# Editing a helical minibinder against a bacterial cytidine deaminase

The starting design is a 92-residue minibinder that rests its second and fourth helices against a bacterial cytidine deaminase.

Target sequence: MNTTLSFIKLASEIRVKAYAPYSRHRVGACLVTQDDHIFLGVNVENCSFPLGVCAERVAIYKAVSEGYLKFKKLVLVTGNEEISAPCGGCRQVIREFAPDLEIIVANPKNLYKTFFLKDLLPHAFSPESYLKGQDPSS

Starting design: NEREEYFRELMSVVSKIITALKNGASDDELEELFDELAIVRFLIEKAGISLRKYSGEIERAVKRAIRLLESGNYSEDFKRYARHTLRRILNQ

Structure prediction before any mutation:
Amino acid sequence: MNTTLSFIKLASEIRVKAYAPYSRHRVGACLVTQDDHIFLGVNVENCSFPLGVCAERVAIYKAVSEGYLKFKKLVLVTGNEEISAPCGGCRQVIREFAPDLEIIVANPKNLYKTFFLKDLLPHAFSPESYLKGQDPSS
Amino acid sequence: NEREEYFRELMSVVSKIITALKNGASDDELEELFDELAIVRFLIEKAGISLRKYSGEIERAVKRAIRLLESGNYSEDFKRYARHTLRRILNQ
Repeated sequence: MNTTLSFIKLASEIRVKAYAPYSRHRVGACLVTQDDHIFLGVNVENCSFPLGVCAERVAIYKAVSEGYLKFKKLVLVTGNEEISAPCGGCRQVIREFAPDLEIIVANPKNLYKTFFLKDLLPHAFSPESYLKGQDPSS
Repeated sequence: NEREEYFRELMSVVSKIITALKNGASDDELEELFDELAIVRFLIEKAGISLRKYSGEIERAVKRAIRLLESGNYSEDFKRYARHTLRRILNQ
């Protein structure tokens, strides 16, 4: 069995539950923890757009809320035929927990591209950088 | 019946893991099978199905997989991870 296509299927199935009345852009997420637990998420829009939450953040927050802090794979399904990496804000949220995360993004025809977070956000703000810079006397 | 179908899917993945361990599979090959296992376990949990009826067969297969893992040429870190993953099957 092709497990990538199976993870895409899980993300694709949950995607129909997205709350996206404003953009009509529905995203499904399948997050795999380092110890092989699966969490699903969908985007939840708000009429005040900055209050919306992307599918990958929903999945991450569900996992964190259950005590899972280490992730190895994230699979996203979007409605766009053109495949693109997650947005910068979501990259930063992912970086907090999984700097080397494998990210797979699929379109409606089950074509996909694989990204690695370390390549998408090479100079990210990090907990390590924050803690070292907590008292910058310059 | 749905319970029997999930039991067969679970045992199919466990059999693949046992075969891979017998054949000296790499960490990456086993992790691919652990991904398949994660999917099957997720679907069983989502369905709310108990496989307790099959606990004897499951336990025997898991114990066999763990014995093969322990005798295999894997790092202690990988053995620890894989042992944990395999033991979680017993919670189905």

The binder's helix 2 lies along a target helix bearing T3, F7 and L10, and reaches strand residues including I38, L40, K72 and K73. Its helix 4 meets target residues D35, D36 and H37.

All structures here are computed, and every outcome rests on a predicted interface instead of a measured affinity. Each round edits the binder's parent sequence, the best design so far, and is compared with it.

## Round 1: T to F at position 85, R to L at position 88

The binder's T85 hydrogen-bonds to target D36, while its R88 hydrogen-bonds to target H37 and the backbone of target D35. With both replaced, predicted affinity is much lower.

The new F85 leans on target D35 and D36, and L88 only grazes that D35. Greasy side chains probably suit this polar patch poorly, though the two effects can't be separated.

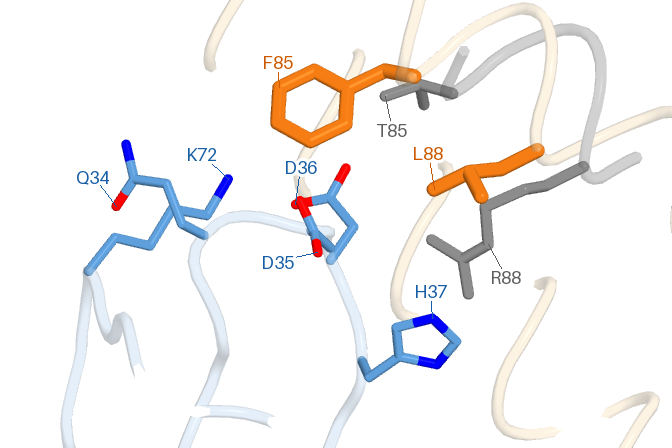
T to F at position 85 and R to L at position 88 near target D35, D36 and H37, with old side chains gray, new ones orange and target residues blue. Dashes in these pictures mark polar contacts in a single prediction; a bond that most other predictions lack is treated as absent in the text.

## Round 2: F to V at position 42

The binder's F42 nestles against target L10, I38 and L40. Valine here is expected to hurt badly.

The variant has no reliable bound pose. Valine is hydrophobic too, but likely too short to cover this patch.

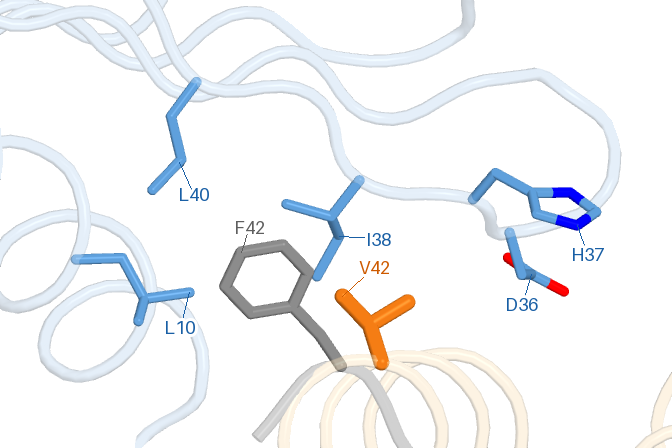
F to V at position 42, overlaid on the parent's pose beside target L10, I38 and L40.

## Round 3: K to M at position 16, E to L at position 32

On the binder, K16 in helix 1 just brushes target M1, and E32 hydrogen-bonds to target T3. The edited design falls far behind in silico.

No convincing complex emerges. Leucine's side chain can't hydrogen-bond to the threonine, a plausible cost, but the methionine may contribute too.

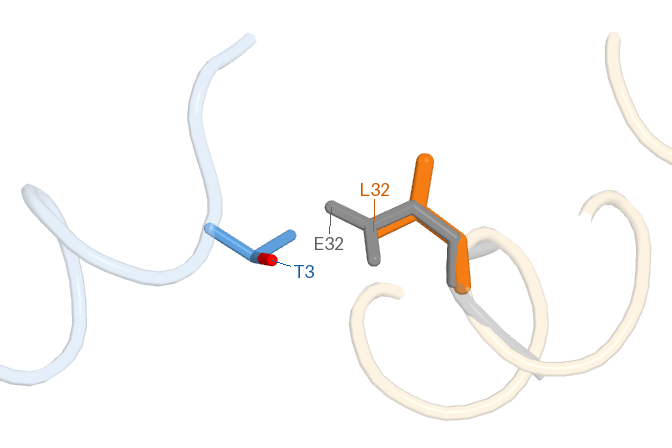
E to L at position 32, overlaid on the parent's pose beside target T3.

## Round 4: E to D at position 36, F to W at position 42

The binder's E36 rests against target M1, and F42 covers the target's L10, I38 and L40. This pair is predicted to bind far more weakly.

Its placement on the target is uncertain. Tryptophan may be too bulky for the patch, although the shorter acid at 36 could share the blame.

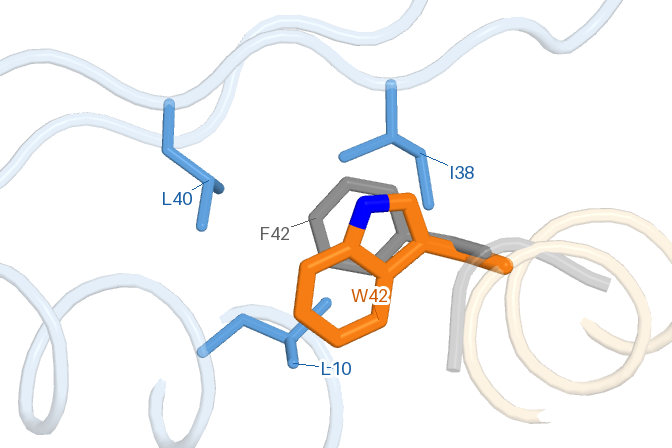
F to W at position 42, with target L10, I38 and L40.

## Round 5: F to S at position 42

The binder's ring against target L10, I38 and L40 now gives way to serine. Predicted affinity drops sharply.

The model settles on no trustworthy pose. A small, polar side chain presumably leaves those hydrophobic residues uncovered.

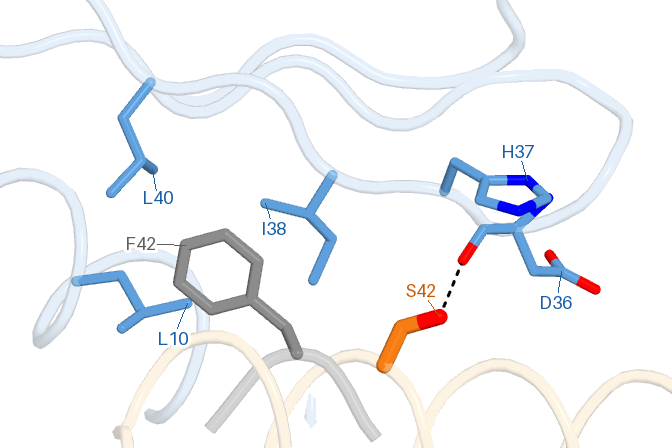
F to S at position 42, with target L10, I38 and L40.

## Round 6: T to N at position 85

The binder's T85, hydrogen-bonded to target D36, becomes another neutral, polar residue. Predicted affinity is higher, and this variant becomes the parent sequence.

N85 sits against target D36 without the threonine's hydrogen bond. That bond is evidently dispensable in the model, but the contacts don't explain the gain.

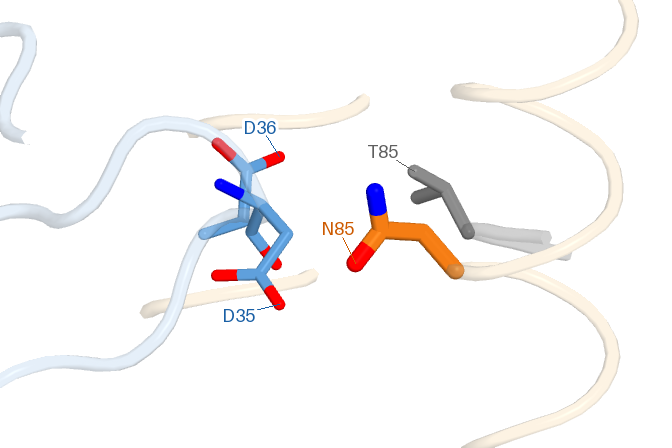
T to N at position 85, beside target D35 and D36.

## Round 7: I to L at position 39, N to R at position 85

The binder's I39 lies against target T3 and F7, and N85 against target D36. Together, these edits are expected to hurt a great deal.

Yet L39 extends its reach to target S6 and L10, and R85 forms a salt bridge with target D36. The arginine also nears the positive target K72, and binder Y81 loses its hydrogen bond and packing with D36. Those costs may outweigh the new contacts.

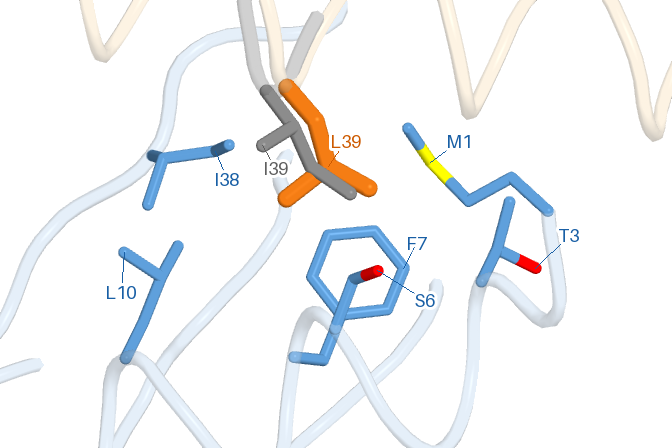
I to L at position 39, with target T3, S6, F7 and L10.

## Round 8: E to H at position 32, A to F at position 38

The binder's E32 hydrogen-bonds to target T3, and its small A38 sits against target D36. The variant underperforms by a wide margin in silico.

It yields no dependable pose. A ring may not fit where alanine did, or histidine may be a poor stand-in for glutamate.

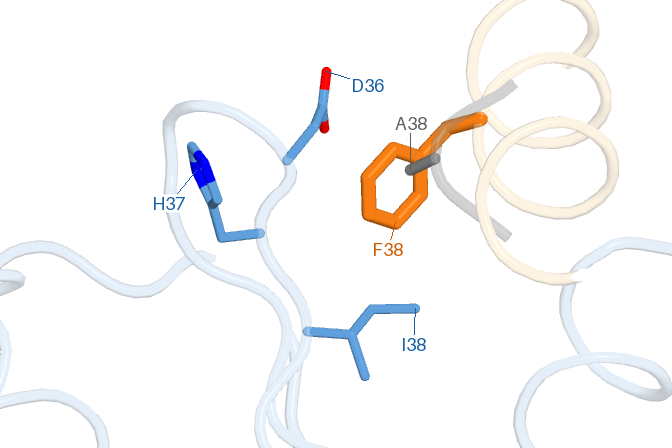
A to F at position 38, with target D36, H37 and I38.

## Round 9: F to Y at position 34, E to Y at position 36

In this parent, binder F34 skims target D36, and binder E36 only lightly meets target M1 and T3. Predicted affinity is essentially unchanged, so the parent stays.

Y34 remains marginal, while Y36 makes fuller contact with target M1 and T3. Binder I39 trades target T3 for S6. Both tyrosines seem tolerated, at least together.

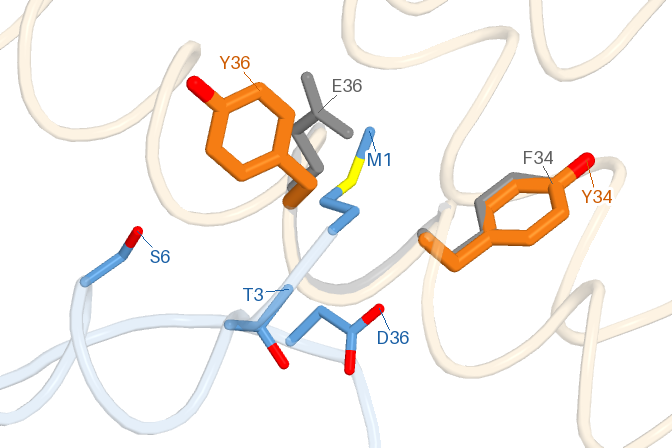
F to Y at position 34 and E to Y at position 36, with target M1, T3, S6 and D36.

## Round 10: F to K at position 42, R to I at position 88

The binder's F42 covers the hydrophobic patch, and R88 hydrogen-bonds to target H37 and the backbone of target D35 and D36. Replacing both is predicted to weaken binding greatly.

No credible pose remains. Charge arrives at a greasy site while a polar site loses its hydrogen-bond donor, and either could be enough.

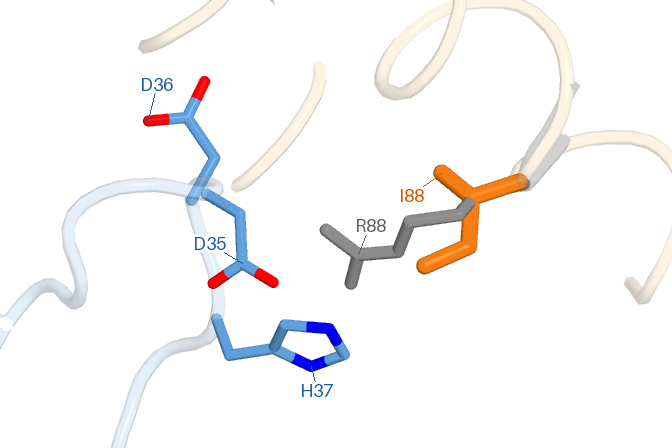
R to I at position 88, overlaid on the parent's pose beside target D35, D36 and H37.

## Round 11: D to S at position 35, F to K at position 42

The binder's D35 touches target T3 and F7 and forms salt bridges with K72 and K73, but lies near the like-charged target D36. F42 sits on target L10, I38 and L40. The computed affinity is far lower with these edits.

S35 keeps only target T3. K42 reaches target I38 and L40 and hydrogen-bonds to the I38 backbone, but misses L10. Binder I39 picks up target S6 and L10, while N85 leaves target D36. Thinner packing at both edited sites may explain the drop.

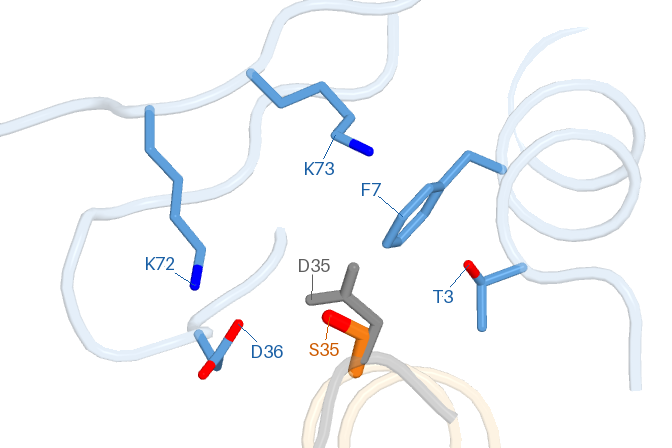
D to S at position 35, with target T3, F7, D36, K72 and K73.

## Round 12: D to Y at position 35, H to Y at position 84

The binder's D35 pairs with the target's lysines, next to the target's acidic D36, while binder H84 hardly reaches target D35. The double tyrosine variant is predicted to bind more tightly and becomes the parent sequence.

Y35 spreads across target T3, F7, D36, K72 and K73. Y84 lies against target D35 and hydrogen-bonds to H37. Broader packing and relief from charge repulsion may more than repay the lost salt bridges, though neither edit is tested alone.

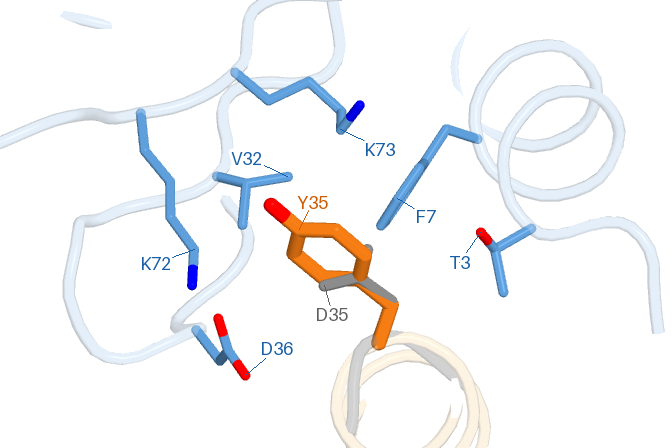
D to Y at position 35, with target T3, F7, V32, D36, K72 and K73.

## Round 13: F to R at position 34, Y to E at position 84

The binder's F34 is at the fringe of target D36, and Y84 engages target D35 and H37. In silico, the variant underperforms heavily.

R34 makes a salt bridge with target D36 but approaches K72, while E84 has no lasting target contact. Binder Y35 and Y81 both shift off D36. Losing the Y84 contacts and disturbing these neighbors are both plausible causes.

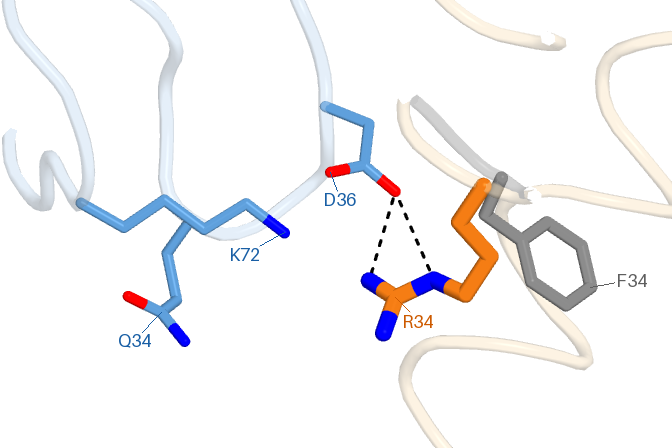
F to R at position 34, with target Q34, D36 and K72.

## Round 14: R to E at position 41

The binder's R41 makes only glancing contact with target D36. Reversing its charge is expected to hurt substantially.

E41 holds no consistent contact with the target. The target's nearby aspartates may favor a positive neighbor and repel a negative one, even without close packing.

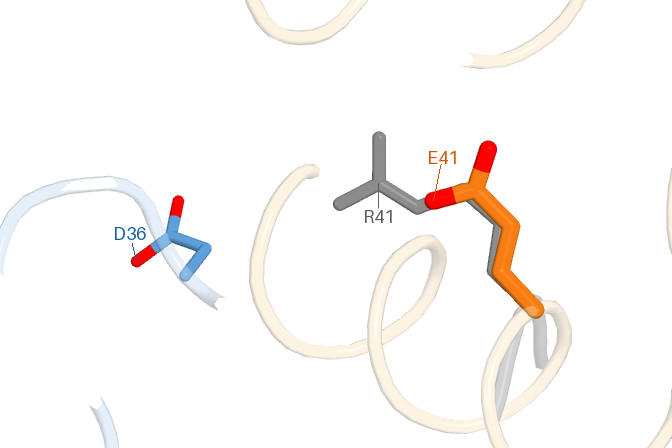
R to E at position 41, near target D36.

## Round 15: E to D at position 36, Y to R at position 81

The binder's E36 now lies against target M1 and T3, and Y81 both touches and hydrogen-bonds to target D36. Predicted affinity is lower for this pair.

The binder's new D36 keeps only M1, while R81 meets target Q34 and comes close to K72. Binder N85 gains a hydrogen bond to the backbone of target D35, but R88 loses its own. The missing tyrosine bond and the adjacent positive charges may both count against it.

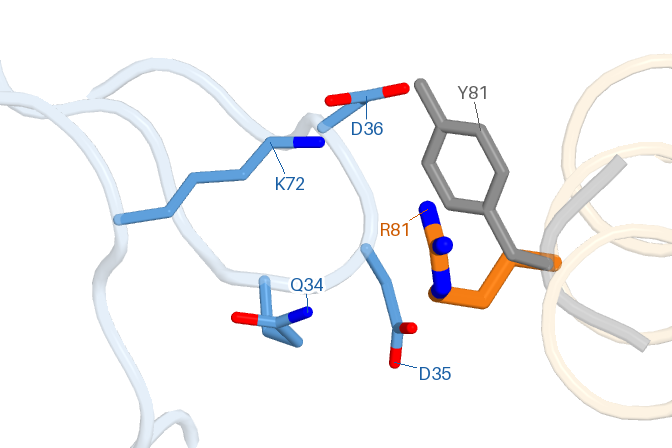
Y to R at position 81, with target Q34, D35, D36 and K72.

## Round 16: E to M at position 32, R to E at position 88

The binder's E32 hydrogen-bonds to target T3, and R88 to target H37 and the backbone of target D35. The result is predicted to bind much more weakly.

The complex can't be modelled with confidence. Both edits likely give up hydrogen bonds, and E88 would also bring negative charge toward the target's aspartates.

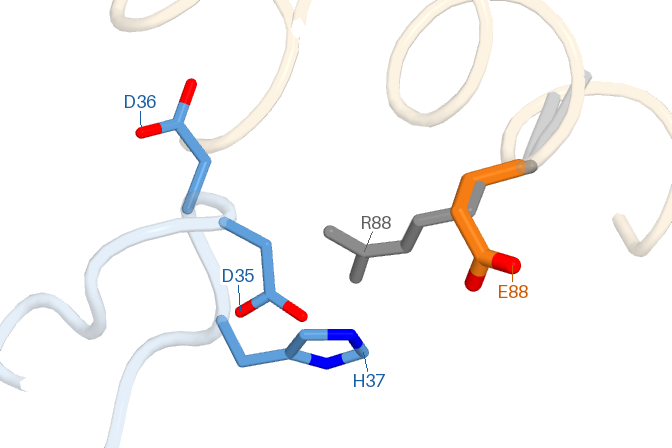
R to E at position 88, overlaid on the parent's pose beside target D35, D36 and H37.

## Round 17: F to I at position 34

The binder's F34 has only a faint contact with target D36. With isoleucine, predicted affinity falls steeply.

I34 is just as peripheral, and binder Y81 gains a hydrogen bond to target K72, so the contacts don't account for the loss. An aromatic ring here may support the binder's own fold, which would fit tyrosine being tolerated and the arginine variant faring poorly.

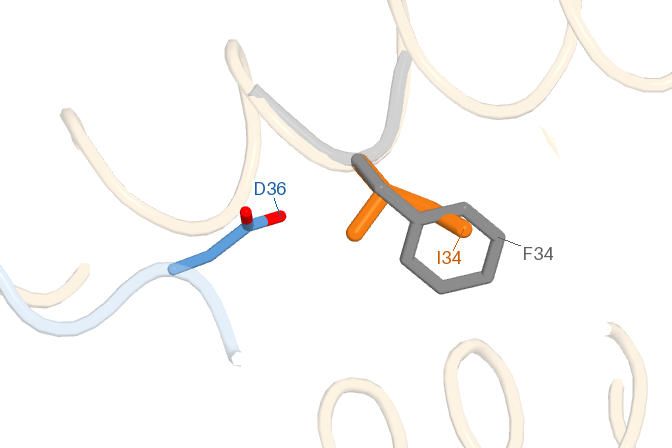
F to I at position 34, near target D36.

## The final design

The best design is the round 12 variant: NEREEYFRELMSVVSKIITALKNGASDDELEELFYELAIVRFLIEKAGISLRKYSGEIERAVKRAIRLLESGNYSEDFKRYARYNLRRILNQ

It carries T to N at position 85, D to Y at position 35 and H to Y at position 84. It far outperforms the starting design in silico, and its interface is predicted with confidence.

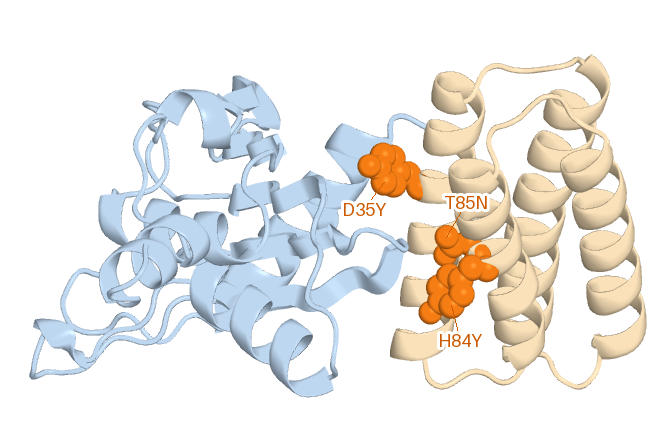
The final complex, with the target pale blue, the binder pale orange and the side chains that differ from the start as orange spheres.

## What this target wants from a binder

On the binder's helix 2, the predictions favor phenylalanine at 42 over target L10, I38 and L40. Valine and serine each cost heavily alone, as do tryptophan and lysine alongside other edits. The favored design also has I39 against target F7, a small A38, E32 hydrogen-bonded to target T3, and Y35 spanning from F7 to the target's lysines.

On helix 4, they favor side chains with polar groups facing target D35, D36 and H37: Y81, Y84, N85 and R88. Much of this evidence comes from paired edits, so individual contributions are less certain. At the margin, an aromatic residue at 34 and arginine at 41 are preferred despite their slight contact.

The predictions argue against adding acids near the target's aspartates or replacing R88 with a hydrophobic residue. They also caution against arginines aimed at target D36, which in these variants end up near target K72 as well.